Scientist: The target is the Ribonucleases P/MRP subunit Pop8-like domain-containing protein from Strophariaceae.

Target sequence: MQTTFLKAENFYFRLKVAPPTKNDLAIRKTIADALSQSFGQTSAATFLDILWTSEDGKECVIRVQRGDATKVAAALASWKELPRLSVSNESAFLPSILPTNGGL

Starting minibinder: QNSAPAFDMRGMPLPVMEEIYEDAVETVETQSDPYLDAMEAAAPGSPAERRRARRQYERGLREYARNYLQNMEQQIEQARREAQQ

Modelled complex:
Amino acid sequence: MQTTFLKAENFYFRLKVAPPTKNDLAIRKTIADALSQSFGQTSAATFLDILWTSEDGKECVIRVQRGDATKVAAALASWKELPRLSVSNESAFLPSILPTNGGL
Amino acid sequence: QNSAPAFDMRGMPLPVMEEIYEDAVETVETQSDPYLDAMEAAAPGSPAERRRARRQYERGLREYARNYLQNMEQQIEQARREAQQ
């Protein structure tokens, strides 16, 4: 995914967190570790904002750059250790209506 | 991936919901035409056939975008009502 029509800056994931975790640093470390495991150590520095963690620690919302969304989703899907972070929803407005599944 | 048209923001603080909504508005405003240009350029057929397909798809995209943004607006309005309680 690399065309000019895919240059929207931000992309949002709503994540389920198991076991529940309210510690933003632990969530950041988990995502960094998942990225490093799947795509190498330099990917651990991928830009990431945690915008919200639910009161019970079972969910959070993160923001990434749109160009990183596929990489982050793939890393989380491949991550087999605790805490598990699974995508329950994403801000996929334009990609969800593309006939070719352009994604990004 | 859900079949609902909009991102699920339930339970988030209002400022976070509004930030995500503003990004969605900006995406619709800035990316719709580039997206349609790419779709037209990749479509098979004569130039006339490609332009007709683009117009048809554009109508669908506008309706879908309107519903998507309206869904987000409804989520924000509901959160505002709850904050007044």

Colleague: All the structures and binding outcomes we discuss are computed, not measured.

Scientist: What does A42M, in the binder's first helix, do?

Colleague: Predicted binding is weaker, so the starting design remains the baseline. A42 has no consistent target contact, whereas methionine lies against target A18, P19 and L82, with the binder docked differently. The longer hydrophobic side chain may favor a less suitable placement.

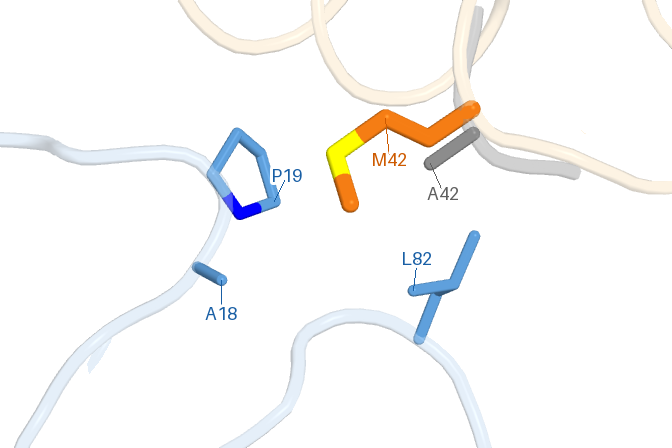
A42M near target A18, P19 and L82, with the old binder overlaid on the new pose, the old side chain gray, the new one orange and target residues blue. Throughout, dashed lines are the polar contacts of just the one model drawn; the text follows the consensus of the predictions, so the two can differ.

Scientist: What about Y64N, in the second helix?

Colleague: The modelled interaction gets stronger, and this becomes the baseline. Tyrosine rests against target F93, while asparagine meets target I97 and hydrogen-bonds to its backbone. The binder shifts, bringing its I20, A24 and Y57 against target L51, F93 and P99 respectively, though its V16 leaves L51 and its A65 leaves F93. The smaller polar side chain may allow a better overall fit.

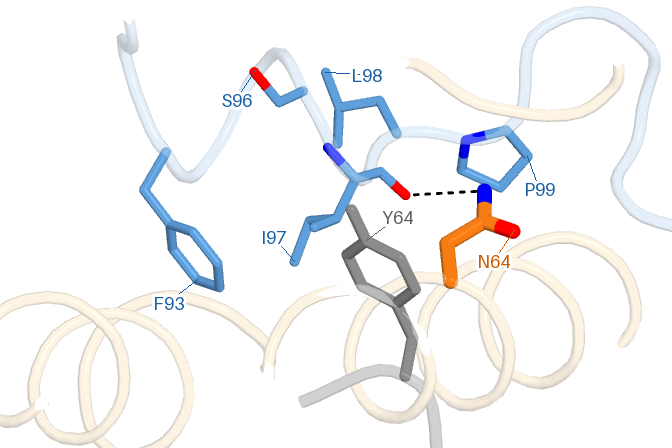
Y64N with target F93, S96, I97, L98 and P99.

Scientist: And P34A, in the first helix?

Colleague: Predicted binding is about the same, so the baseline keeps proline. Alanine generally suits a helix better, but neither residue makes lasting contact with the target here. A new salt bridge between binder E26 and target K7 brings no evident benefit.

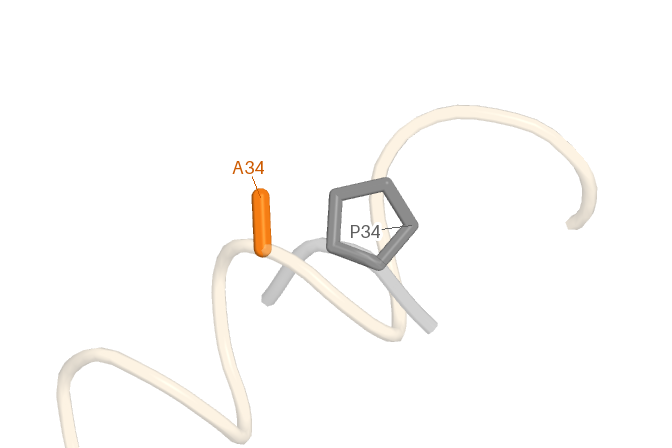
P34A, with no target residue near enough to show.

Scientist: How do D8S and G11L fare, in the loop before the first helix?

Colleague: That variant is a far poorer predicted binder and is dropped. In the baseline, binder D8 makes backbone hydrogen bonds with target R14 and N89 and a salt bridge with R14, while G11 only grazes target W52. The variant cannot be placed reliably. Losing the charge or glycine's flexibility could matter, but the effects cannot be separated.

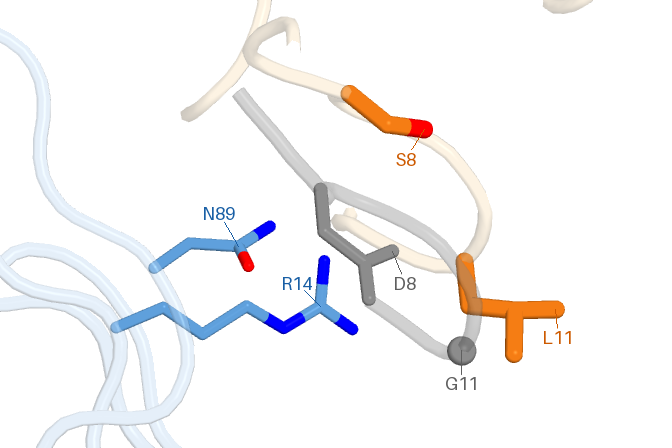
D8S and G11L with target R14 and N89.

Scientist: What happens with Q31N, in the first helix?

Colleague: Predicted binding is stronger, making this the baseline. Glutamine only brushes target K7 and L94, whereas asparagine settles against L94, and binder E26 gains a salt bridge with K7. The shorter amide may simply fit this space better.

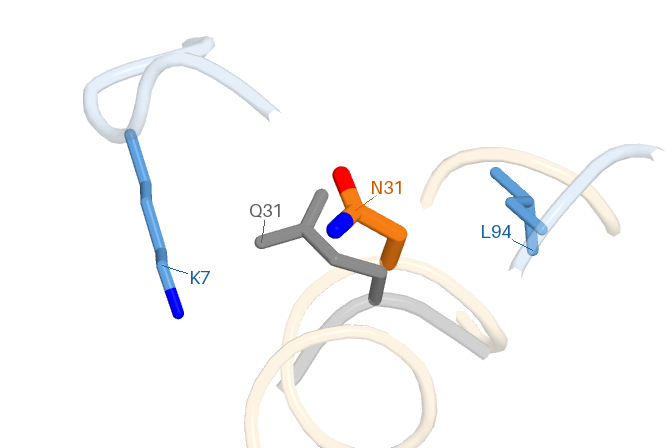
Q31N with target K7 and L94.

Scientist: And M12F, back in the loop?

Colleague: The modelled interaction gets much weaker, so methionine stays. It nestles against target W52 and V61. Phenylalanine keeps both and reaches target R14, but binder F7 loses target V61 and binder D23 loses target F93. A rigid ring may disturb neighbors that the flexible methionine accommodates.

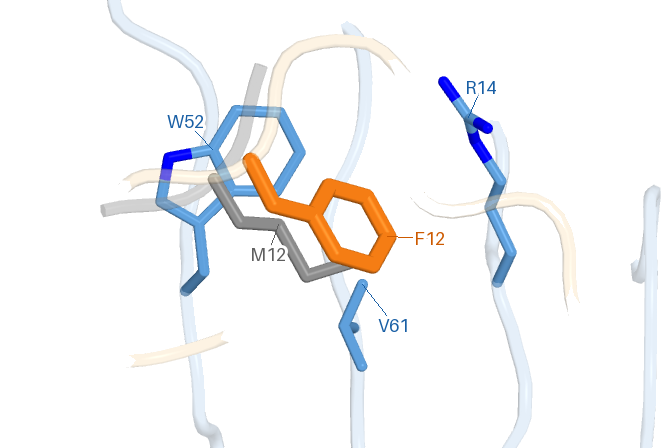
M12F with target R14, W52 and V61.

Scientist: What if P34A and A42M are combined with Y68F in the second helix?

Colleague: This is a better predicted binder, and all three mutations enter the baseline. A34 now touches target L6, while M42 has no regular partner. F68 keeps tyrosine's contacts with target F93, S96 and I97 but lacks its hydrogen bond to S91. Binder T27 and N31 gain hydrogen bonds to target K7 and E9 respectively, as the E26 salt bridge and N31's contact with L94 disappear. Neither P34A nor A42M helps alone on earlier baselines, but that does not isolate Y68F as the cause.

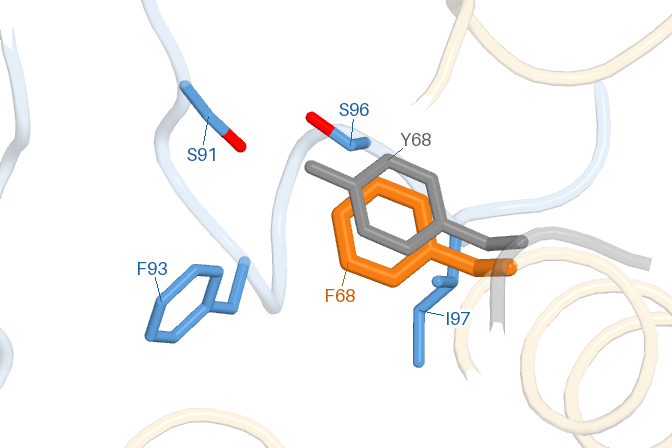
Y68F with target S91, F93, S96 and I97.

Scientist: How about A65N with F68Y, both in the second helix?

Colleague: Predicted binding is stronger, and both carry forward. A65 sits against target I97 and F68 against F93, S96 and I97, yet their replacements only skim the target, N65 at F93 and L94, and Y68 at S91 and A92. Binder V16, T27 and Y35 gain contacts with target L51, L94 and I97 respectively, while other contacts with target I97, L98 and P99 go. These exchanges do not clearly explain the gain.

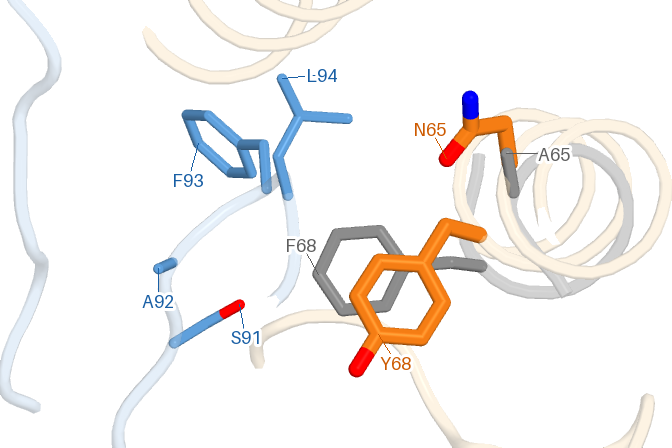
F68Y and A65N with target S91, A92, F93 and L94, the old binder overlaid on the new pose.

Scientist: What do A24K and E26A in the first helix do, with L61Q in the second?

Colleague: The modelled interaction gets weaker, and the baseline stands. A24 fits against target F93, whereas lysine hardly reaches target S91. Binder position 26 still touches target K7. L61 rests on target P95, but glutamine only grazes I97. Binder T27 also loses its hydrogen bond to K7. Replacing nonpolar contacts with polar side chains may be the cost, though no mutation is isolated.

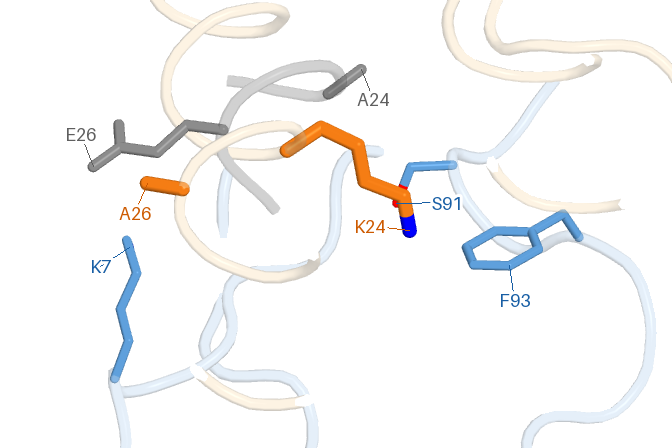
A24K and E26A with target K7, S91 and F93.

Scientist: And the loop mutations F7M and M12S, together with E26Q?

Colleague: Predicted binding is much weaker, so none is kept. In the baseline, F7 lies among target Y12, F13, R14, V61 and N89 through S91, M12 covers W52 and V61, and E26 touches K7. The variant has no dependable docking. Changing both hydrophobic loop residues plausibly loosens that end, but E26Q could contribute.

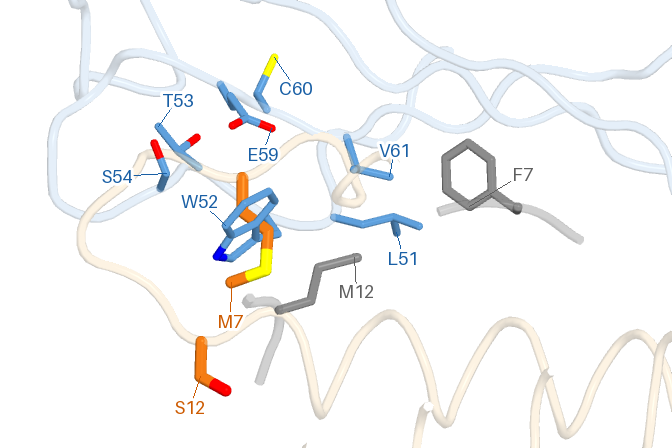
F7M and M12S overlaid on the earlier pose, with target residues including L51, W52 and V61.

Scientist: What does T27Y do, in the first helix?

Colleague: It makes a far poorer predicted binder, and threonine stays. T27 hydrogen-bonds to target K7 and fits against E9, F93 and L94, of which tyrosine retains only L94. Binder N31 also loses target L6 and its hydrogen bond to E9. The ring seems too bulky for this polar network.

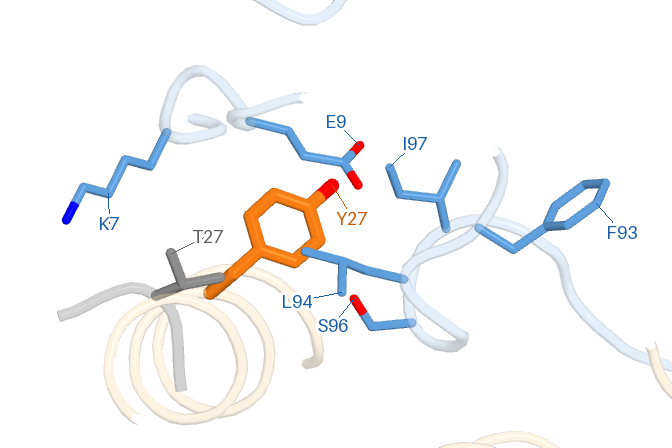
T27Y with target K7, E9, F93, L94, S96 and I97.

Scientist: How about R10E in the loop, with D23E and M42F in the first helix?

Colleague: The modelled interaction gets far weaker, leaving the baseline unchanged. Binder position 10 keeps its backbone hydrogen bond to target R14, and position 42 loses only glancing contacts with target I97 and P99. E23 preserves aspartate's hydrogen bonds to target N10 and Y12 but loses the K7 salt bridge and the F93 contact. The binder shifts, and its T27 no longer bonds to K7. The longer acid may be responsible, although the charge reversal or the new ring could also matter.

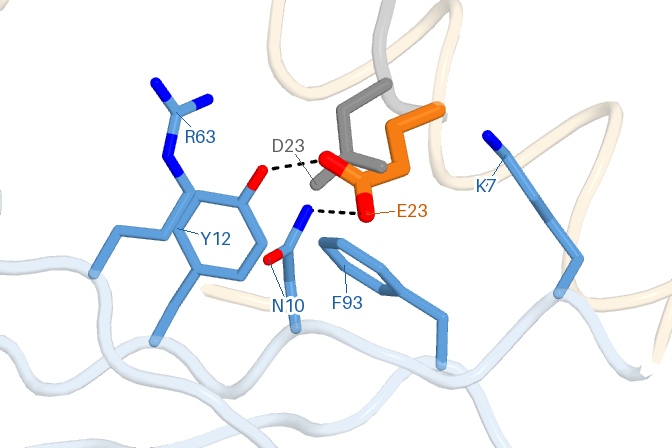
D23E with target K7, N10, Y12, R63 and F93.

Scientist: What about F7I, I20Y and N65Y, spanning the loop and both helices?

Colleague: Predicted binding is much weaker, and the variant is set aside. Of F7's target partners, isoleucine keeps only Y12 and F13. Y20 gives up target L51 and hydrogen-bonds to S91, while Y65 leans on target L94 and P95 as binder L61 loses P95. Thinner loop contacts or crowding by the tyrosines might explain it.

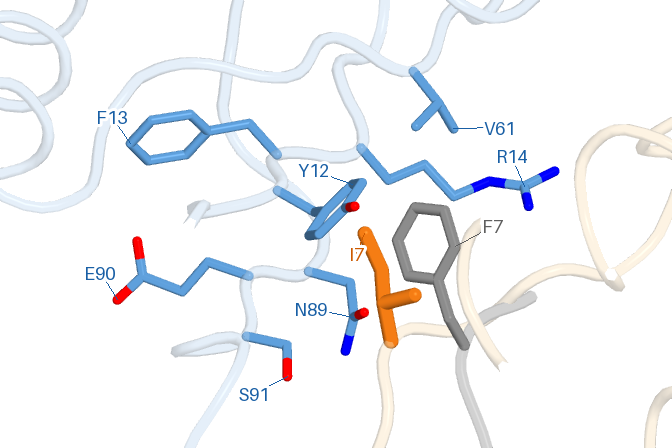
F7I with target Y12, F13, R14, V61, N89, E90 and S91.

Scientist: And D23M, Y35V and L36Q, all in the first helix?

Colleague: The result is a far poorer predicted binder, so the baseline holds. D23 normally bonds to target K7, N10 and Y12, and Y35 hydrogen-bonds to target E9 while touching L94 and I97. L36 has no stable contact. The variant's placement is uncertain, but methionine and valine side chains cannot supply those polar bonds, which is a plausible cause.

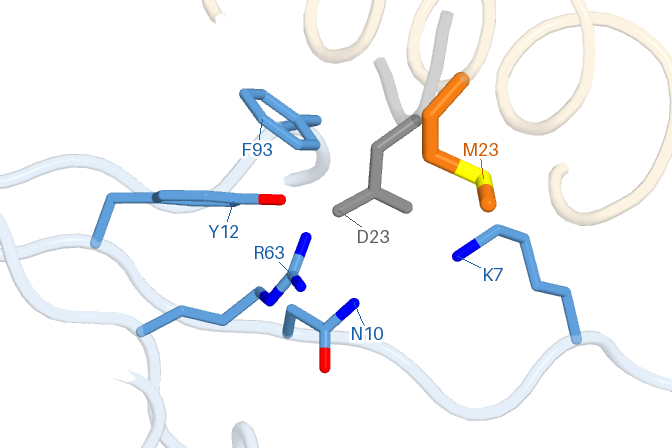
D23M overlaid on the earlier pose, with target K7, N10, Y12, R63 and F93.

Scientist: What happens with M9W, in the loop?

Colleague: The modelled interaction gets much weaker, and M9 is retained. Methionine only brushes target R14, whereas tryptophan reaches target F93. Binder D23 and A24 both lose F93, and D23 also loses target Y12. Despite some new contacts elsewhere, the large ring may compete with the first helix for that surface.

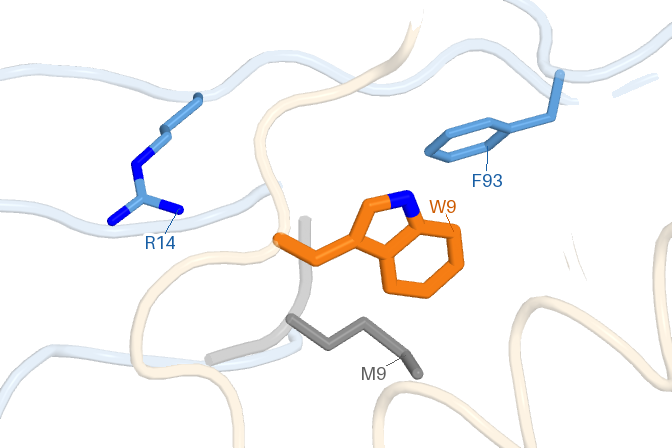
M9W with target R14 and F93.

Scientist: How does F7L fare?

Colleague: Predicted binding is essentially unchanged, and the baseline keeps phenylalanine. Leucine holds only target Y12 and S91 from the ring's broad patch, so an aromatic ring appears dispensable. That also cautions against blaming position 7 alone for the variants containing F7M or F7I.

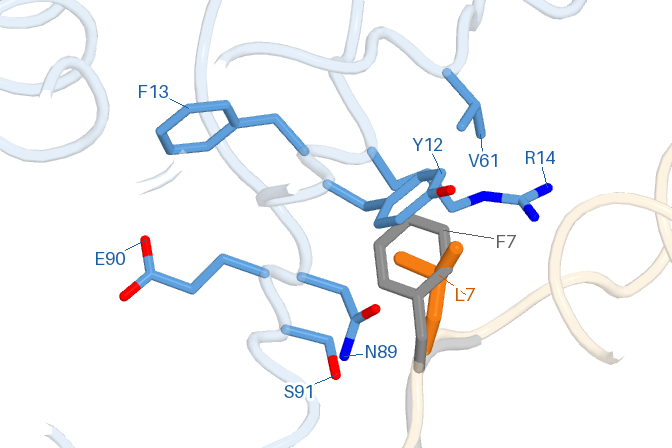
F7L with target Y12, F13, R14, V61, N89, E90 and S91.

Scientist: And F7D, with M39T in the first helix?

Colleague: Predicted binding is far weaker, so neither is adopted. Aspartate leaves F7's patch for target F93, the binder shifts, and its D8 loses the backbone hydrogen bond to target N89. M39T removes only a faint contact with target I97. A charge in a hydrophobic position seems the likelier cause, though it is not isolated.

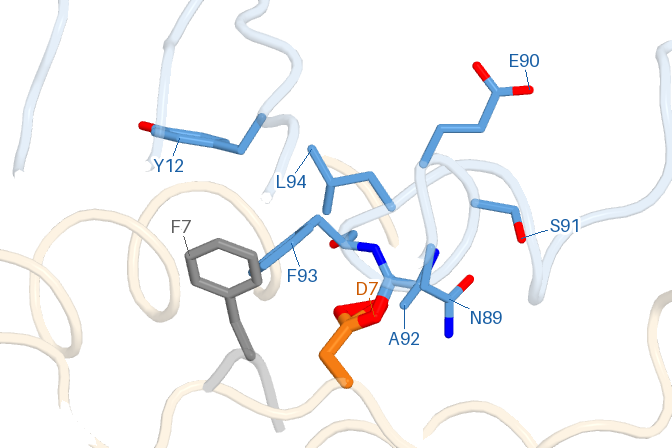
F7D with target Y12 and N89 through L94.

Scientist: Which design comes out best overall?

Colleague: The baseline reached with A65N and F68Y, a far better predicted binder than the start. It carries Q31N, P34A, A42M, Y64N and A65N, with position 68 back to tyrosine.

Its sequence is: QNSAPAFDMRGMPLPVMEEIYEDAVETVETNSDAYLDAMEAMAPGSPAERRRARRQYERGLRENNRNYLQNMEQQIEQARREAQQ

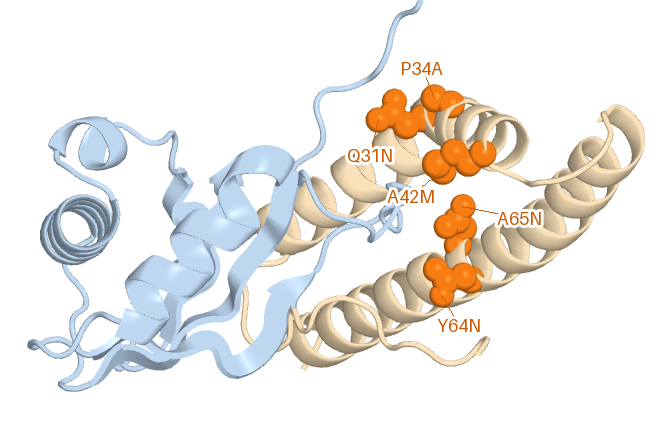
The final complex, with the target pale blue, the binder pale orange and side chains that differ from the start as orange spheres.

Scientist: So what does this target want from a binder?

Colleague: The predictions favor an interface carried by the loop and first helix. In the binder's loop, that means phenylalanine or leucine at 7 against target Y12 and S91, aspartate at 8 beside target R14, and flexible methionine at 12 against target W52 and V61, with backbone hydrogen bonds to R14 and N89 intact.

Along the first helix, the favored design sets nonpolar V16 and I20 against target L51, acidic E19 against target R63, and small A24 against target F93. Compact polar D23, T27 and N31, together with Y35, bond to the target patch of K7, E9, N10 and Y12. The second helix contributes L61 against target P95, and asparagine is preferred to tyrosine at 64.

The predictions disfavor bulky aromatics at binder positions 9, 12 and 27, even where they add a contact. Less certainly, since these mutations come in combinations, they also argue against a charge at 7, polar replacements at 24 and 61, and giving up either D8 or D23.